User: An arginine on one of this target's helices sits between both chains of an antibody Fv. What suits it and the surface around it? The target is a ParE-like toxin domain protein from a type II toxin-antitoxin system of Gammaproteobacteria.

Target sequence: MSDEQNEIDVYESRRFTSALKKLSDSQLKIVEDEIDVIIKTPEIGVAKKGDLSHIRVHKFDVTNSQALLGYCWNETSIEIYLLS

Starting Fv: VH: EVQLVESGGGLVQPGGSLRLSCAASGFTGGPPDVHWVRQAPGKGLEWLGEIETPLGLTDYADSVKGRFTISADTSKNTAYLQMNSLRAEDTAVYYCARSGYGRFGHPKVYWGQGTLVTVSS VL: DIQMTQSPSSLSASVGDRVTITCRASQDDIVYLAWYQQKPGKAPKLLIYSRPPLQSGVPSRFSGSGSGTDFTLTISSLQPEDFATYYCQQYDDTDATFGQGTKVEIK

The two are predicted to dock like this:
């Protein structure tokens, strides 16, 4: 991990960003914490199969439901997508 | 330096077809959404649609749904606008814009310089 | 599609004037709104999104406010370089529609 981790650009898709506006403050904190997990340890997600194998899936619980985040990354940026 | 370059514009007759390209360079990753926006001479901006790469999910404005198709080739870092059944009112400068949202919904948007499409007999 | 209606469609003002442009959405509960500036022959430039803070490199005289259906762009002291057309854009739902634009002319 770089000493400059807080300078990695995070890009959220419009669909992901729109979904966040529906969350309570506690739910949003859960999602923010899991994004931080991805930033620190981008290998944690499971690679998708087939044509999208460069996308990893991170699965976690948000109160009463399960979130599936797709992401890909490089040394300077992470892109985040809503899968479900 | 990041750059978006539209190409493929030109003169086409009514009823014709044309494919525009939006080639990205200088991005080291970055915004996952590609939008197409047009501006008729002397008129305002009109959003046409978007594609969320790499998932390929698309949305279209009602005005072009069924005639225009947005696609992308992530290996070439290029998005496309396929325009069919062109009409005189489709005459415009066509822009692509690449956008994504930083944490907490802050947009980051990059625009190309546009390509002119003229639909005329 | 969500309709965005800007007011006024054009205005003339002197350097130093306070200028206000409004944008109204046809649908309630809009959270994500952006303001763009466009000069002739140029691509649009993002000024403001949802609320402050301003996009990097944008003068502090530009501010945005509002929520729900009614949104306002304010230029607190108009400068000669602010001659341009301004657009609001909602990016809150499955579309990302623009208002029809407001042309600002300097007297």
């Amino acid at each position: 991990m770089s000493d400059e981790q807080n300078e990695i650009d995070v890009y959220e898709s419009r669909r992901f960003t729109s979904a966040l506006k529906k969350l309570s403050d506690s739910q949003l904190k859960i999602v923010e914490d899991e994004i931080d997990v991805i930033i620190k340890t981008p290998e944690i997600g499971v690679a998708k199969k087939g044509d999208l194998s460069h996308i990893r899936v991170h699965k976690f619980d948000v109160t009463n439901s399960q979130a599936l985040l797709g992401y890909c990354w490089n040394e300077t940026s992470i892109e985040i997508y809503l899968l479900s | 330096e990041v750059q978006l370059v539209e190409s493929g514009g030109g003169l086409v007759q009514p009823g014709g077809s044309l494919r525009l390209s939006c080639a990205a360079s200088g991005f080291t990753g970055g915004p996952p959404d590609v939008h197409w926006v047009r501006q008729a001479p002397g008129k305002g901006l009109e959003w046409l649609g978007e594609i969320e790469t790499p998932l390929g999910l698309t949305d279209y404005a009602d005005s072009v749904k069924g005639r225009f198709t947005i696609s992308a080739d992530t290996s070439k870092n290029t998005a496309y606008l396929q325009m069919n059944s062109l009409r005189a009112e489709d005459t415009a400068v066509y822009y692509c814009a690449r956008s994504g949202y930083g944490r907490f919904g802050h947009p980051k948007v990059y625009w190309g310089q546009g390509t002119l499409v003229t639909v005329s007999s | 599609d969500i309709q965005m209606t800007q007011s006024p469609s054009s205005l003339s003002a002197s350097v130093g004037d306070r200028v206000t442009i409004t944008c109204r959405a046809s649908q309630d509960d809009i959270v994500y709104l952006a303001w763009y500036q466009q000069k002739p022959g140029k691509a649009p430039k993002l000024l403001i999104y949802s609320r402050p803070p301003l996009q990097s490199g944008v003068p502090s005289r530009f501010s945005g406010s509002g929520s729900g259906t009614d949104f306002t762009l304010t230029i607190s002291s108009l400068q000669p370089e602010d001659f341009a057309t301004y657009y609001c854009q909602q990016y809150d739902d499955t579309d990302a529609t623009f208002g029809q634009g407001t042309k600002v002319e300097i007297k």

Model: That arginine, R14, forms salt bridges with VH E50 and VH D59. Binder residues carry VH or VL, unprefixed residues are the target's, and numbering runs sequentially along each chain. All structures and outcomes here are computed, not measured.

User: Round one is VL Y91→E. The tyrosine only grazes R14 and S18.

Model: Predicted binding is about the same, so the starting design stays. The glutamate rests against R14, but VL D92 loses its salt bridge to K21, possibly offsetting any gain.

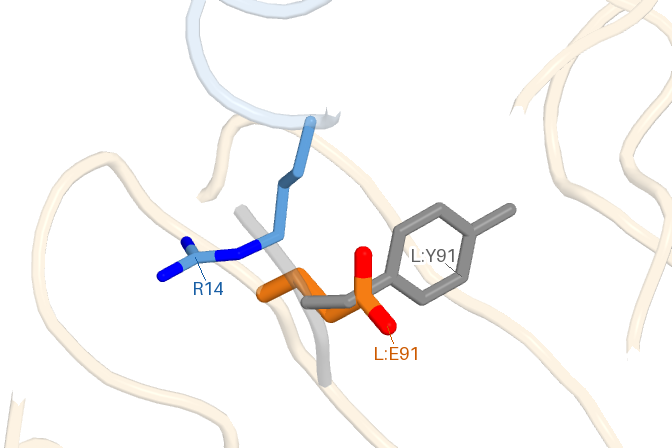
VL Y91→E beside R14, with the old side chain gray, the new orange and the target blue. Throughout, dashed lines are the polar contacts of just the one model drawn; the discussion ignores those that don't recur across predictions.

User: What about VH E52→I with VH L57→Q? The glutamate hydrogen-bonds to S13 and touches Y81; the leucine contacts R15.

Model: Little change is expected, and neither is kept. Isoleucine lies against S13, R15 and Y81, while glutamine still meets R15. Packing may compensate for the lost hydrogen bond.

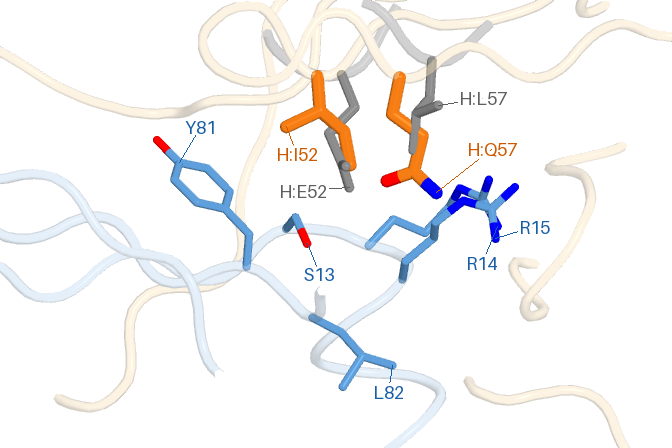
VH E52→I and VH L57→Q near S13, R15 and Y81.

User: And VH G30→A, where the backbone hydrogen-bonds to E79?

Model: The prediction hardly moves, so glycine stays. Alanine makes the same bond, which needs no particular side chain.

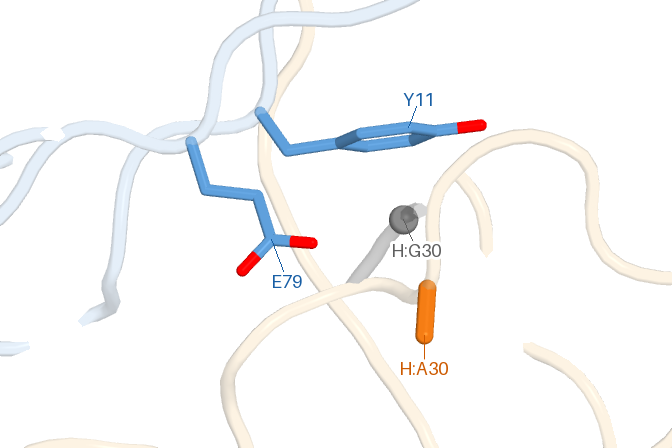
VH G30→A near Y11 and E79.

User: Next come VH D59→L and VL A96→L. The aspartate forms salt bridges with R14 and R15; the alanine has no consistent contact.

Model: This pair is predicted to bind more tightly and becomes the best design so far. VL L96 packs against R14, while VH L59 only brushes it. Nonpolar contact with the arginine's long side chain may outweigh the lost bridges, though neither substitution is tested alone.

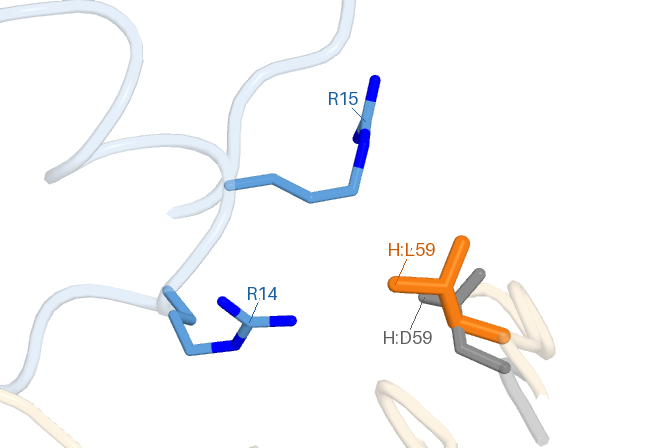
VH D59→L beside R14 and R15.

User: How about VH G102→R with VL Y32→D? The glycine skims V10 and E12; the tyrosine leans on T17 and K21.

Model: Together they are expected to help, and both carry forward. VH R102 forms a salt bridge with D9 and lies against Y11, while VL D32 pairs with K21. Matching charges plausibly explains the joint gain, even though VH R103 loses its bridge to D36.

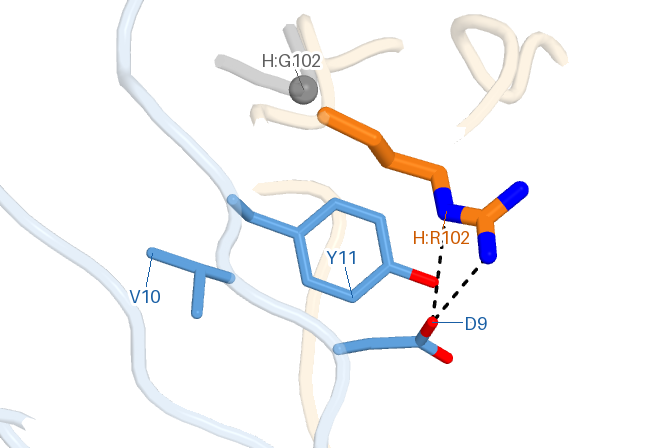
VH G102→R with D9, V10 and Y11.

User: VH F104 touches V10 and I39, and VH K108 touches Y11. What do VH F104→N and VH K108→R do?

Model: They leave predicted binding roughly level and are not adopted. Asparagine hydrogen-bonds to the backbone of I8 and V10; arginine bonds to Y11 and pairs with D9. These polar gains may merely replace the phenylalanine's packing.

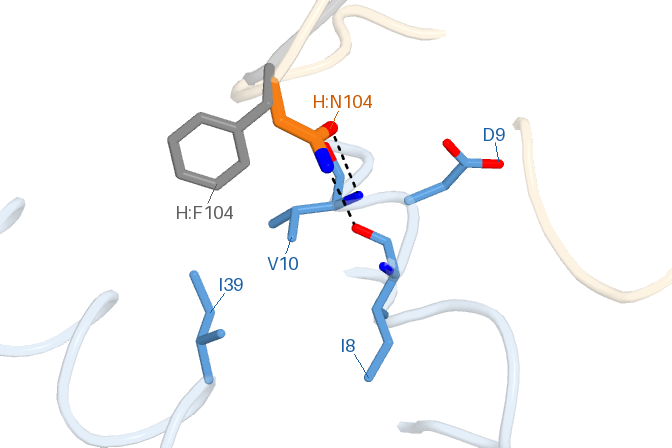
VH F104→N among I8, D9, V10 and I39.

User: What of VH E52→Y with VH L57→Y? The glutamate still meets S13 and Y81, and the leucine R15.

Model: That variant is predicted to bind much more weakly and is dropped. VH Y52 touches only Y81, VH Y57 finds no lasting partner, and VH D33 loses its bond to the R14 backbone. Since isoleucine and glutamine are tolerated here, the rings are probably too bulky together.

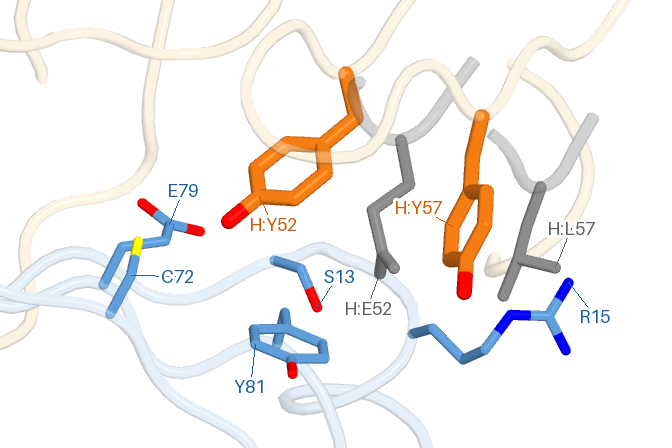
VH E52→Y and VH L57→Y near S13, R15 and Y81.

User: And VH K108→M with VL R51→Y? The lysine contacts Y11; the arginine sits near the similarly charged K21.

Model: These are expected to hurt badly, so neither stays. The complex cannot be modelled reliably, leaving no contacts to explain why.

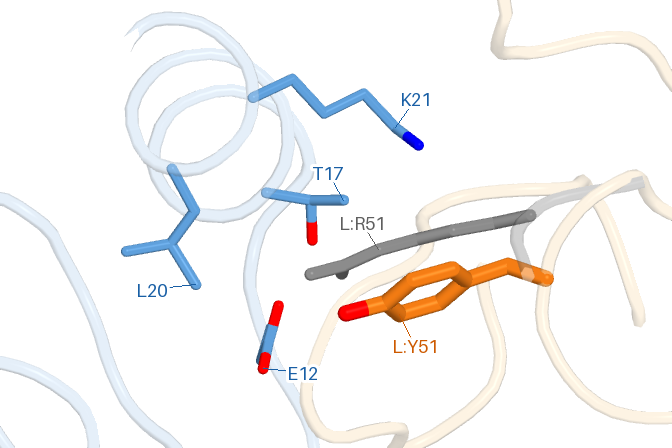
VL R51→Y, overlaid on the earlier design's pose, near E12, T17, L20 and K21.

User: What happens with VH P54→G? The proline rests on Y81.

Model: Tighter binding is predicted, and glycine joins the best design so far. Its backbone hydrogen-bonds to the target's H54 and Y81. VH L55 also gains contact with I55 and Y81, and VH E52 pairs with R15. Removing proline's ring frees a backbone amide and probably lets the loop settle closer.

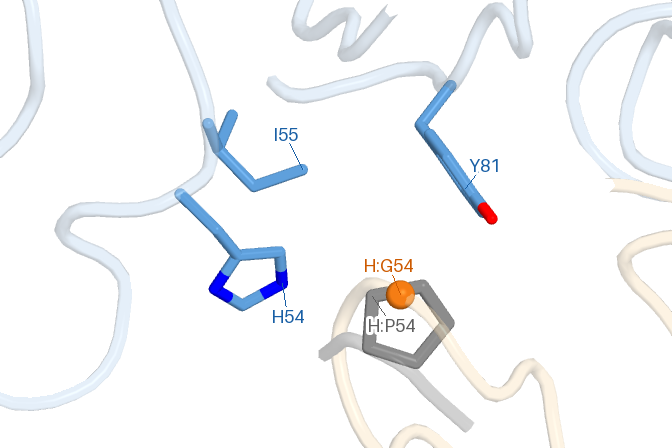
VH P54→G beside the target's H54, I55 and Y81.

User: This round pairs VL D92→E with VL D93→R. The first aspartate's backbone bonds to R14 and S18; the second forms a salt bridge with K22.

Model: No real difference is expected, so both aspartates remain. VL E92 just grazes K21, while the VL R93 backbone bonds to R14, suggesting the loop merely trades contacts.

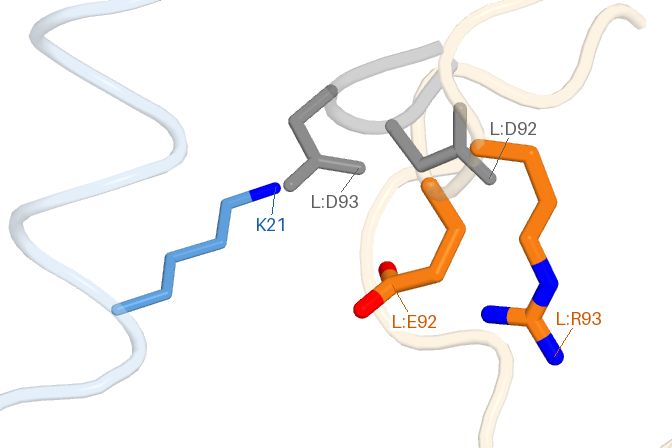
VL D92→E and VL D93→R near K21, with the old binder overlaid on the new pose.

User: And VL T94→D? The threonine scarcely reaches R14.

Model: Predicted binding holds steady, and threonine stays. The aspartate makes no stable contact, so its charge apparently goes unused.

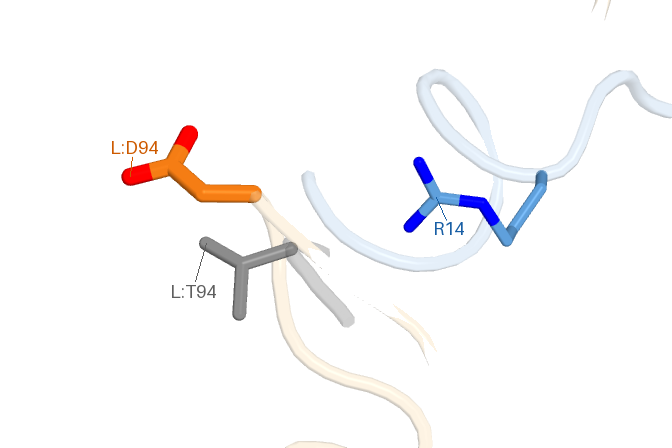
VL T94→D near R14.

User: Consider VH D33→Y with VH R102→T. The aspartate touches S13 and bonds to the R14 backbone; the arginine engages D9 and Y11.

Model: Far weaker binding is predicted, and the pair is discarded. Tyrosine preserves the aspartate's contacts, but threonine only brushes V10, and VH P32 and VH E52 lose S13. The missing D9 bridge, crowding near S13, or both could be responsible.

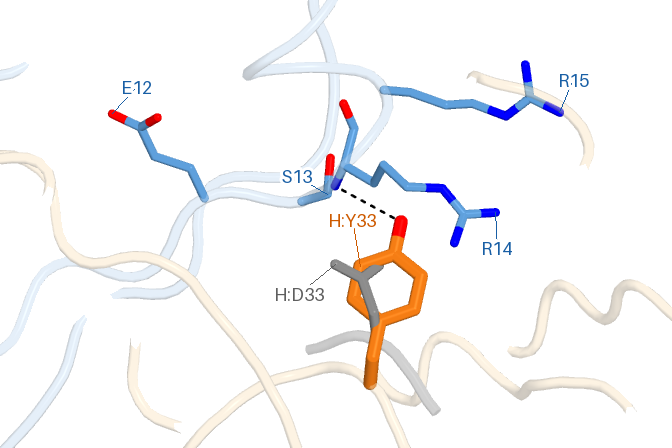
VH D33→Y beside E12, S13, R14 and R15.

User: What about VL Y91→E again, now with VL D95→G? Here the tyrosine has no regular partner, and the aspartate skims R14.

Model: The combination is expected to help and becomes the best design so far. VL E91 forms a salt bridge with R14, and VH E50 gains packing there, though the glycine hardly touches it. Since the glutamate alone made little difference earlier, it may need the changed surroundings.

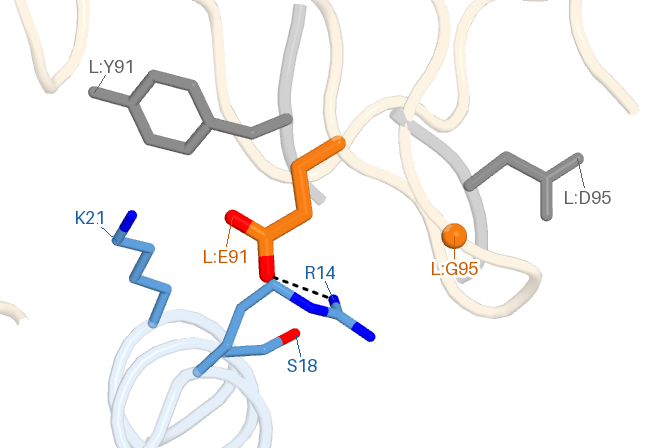
VL Y91→E and VL D95→G near R14, S18 and K21.

User: And the reversal VL G95→D, given that glycine's faint contact with R14?

Model: It is predicted to bind more weakly, so glycine stays. Aspartate finds no steady partner, and VH E50 no longer packs against R14. This isolates a benefit from glycine in this background, perhaps through loop flexibility or less crowding of negative charge.

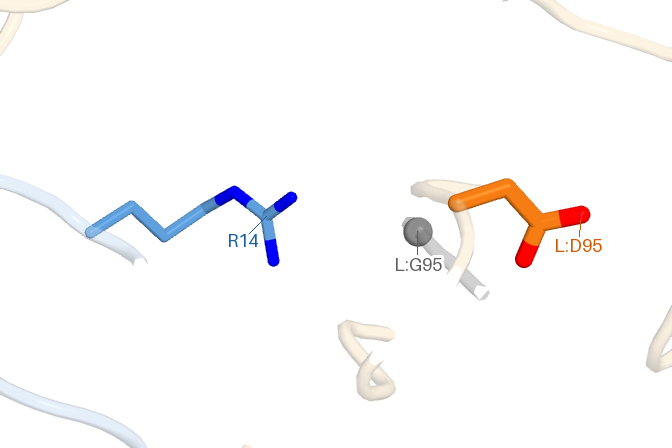
VL G95→D near R14.

User: How do VH G100→S and VH Y101→W fare? The glycine grazes Y11 and E12; the tyrosine touches T17 and bonds backbone to backbone with E12.

Model: They are expected to hurt and are set aside. Tryptophan keeps the tyrosine's contacts, and serine meets Y11 and bonds to the E12 backbone. However, VH P31 and VH P32 lose Y11, so the added bulk may displace their loop.

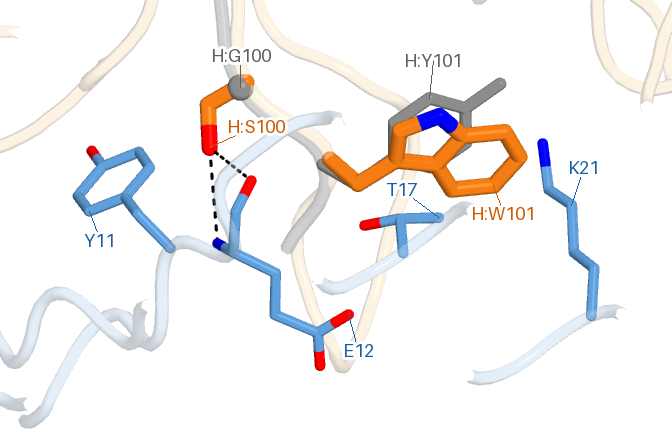
VH G100→S and VH Y101→W near Y11, E12 and T17.

User: What about VH G29→E with VH R102→I? The glycine lightly touches N74, S77 and E79; the arginine holds D9 and Y11.

Model: Predicted binding falls sharply, and neither is kept. Glutamate hydrogen-bonds to N74 but sits near E79, while VH T28 loses its bonds to N74 and T76. Isoleucine retains Y11 but not D9. Charge repulsion and the lost salt bridge may both contribute.

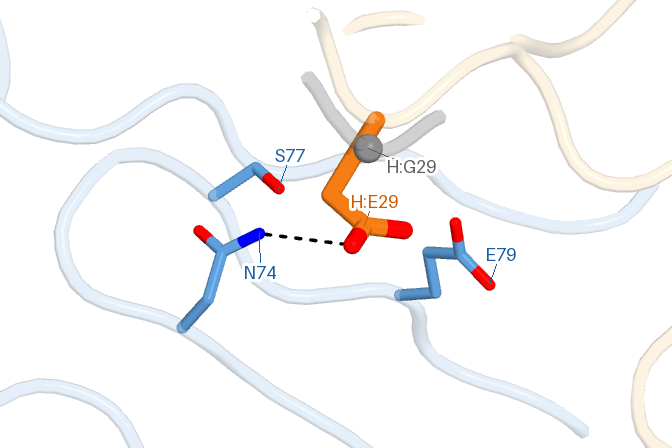
VH G29→E beside N74, S77 and E79.

User: Which design is best overall?

Model: It carries VH P54→G, VH D59→L, VH G102→R, VL Y32→D, VL Y91→E, VL D95→G and VL A96→L. It is predicted to bind far more tightly than the start, with a confidently modelled interface.

Its sequence: VH: EVQLVESGGGLVQPGGSLRLSCAASGFTGGPPDVHWVRQAPGKGLEWLGEIETGLGLTLYADSVKGRFTISADTSKNTAYLQMNSLRAEDTAVYYCARSGYRRFGHPKVYWGQGTLVTVSS VL: DIQMTQSPSSLSASVGDRVTITCRASQDDIVDLAWYQQKPGKAPKLLIYSRPPLQSGVPSRFSGSGSGTDFTLTISSLQPEDFATYYCQQEDDTGLTFGQGTKVEIK

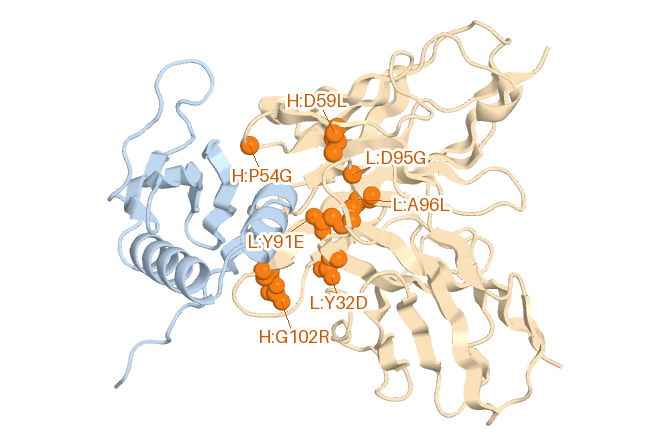
The final complex, with the target pale blue, the binder pale orange and changed side chains as orange spheres.

User: So what does this target want from a binder?

Model: The predictions favor surrounding R14 with acids at VH 50 and VL 91 and a leucine at VL 96. Elsewhere they favor matched charges: VL D32 against K21, VH R102 against D9, and VH R103 against E32 and D36. Most of the adopted substitutions come in pairs, so their individual shares are uncertain.

Backbone fit also carries the modelled interface. VH Y101 and VH R103 bond along the strand at E12 and V10, VH T28 and VH G30 hold N74, T76 and E79, and VH P31, VH P32 and VH L55 supply nonpolar packing around Y11 and Y81. Glycines at VH 54 and VL 95 have the most direct support.

The predictions argue against combinations that remove VH R102, put an acid beside E79, add aromatic bulk around S13 and R15, or enlarge VH 100 and VH 101 together. They also disfavor VH K108→M with VL R51→Y, for reasons that remain unclear.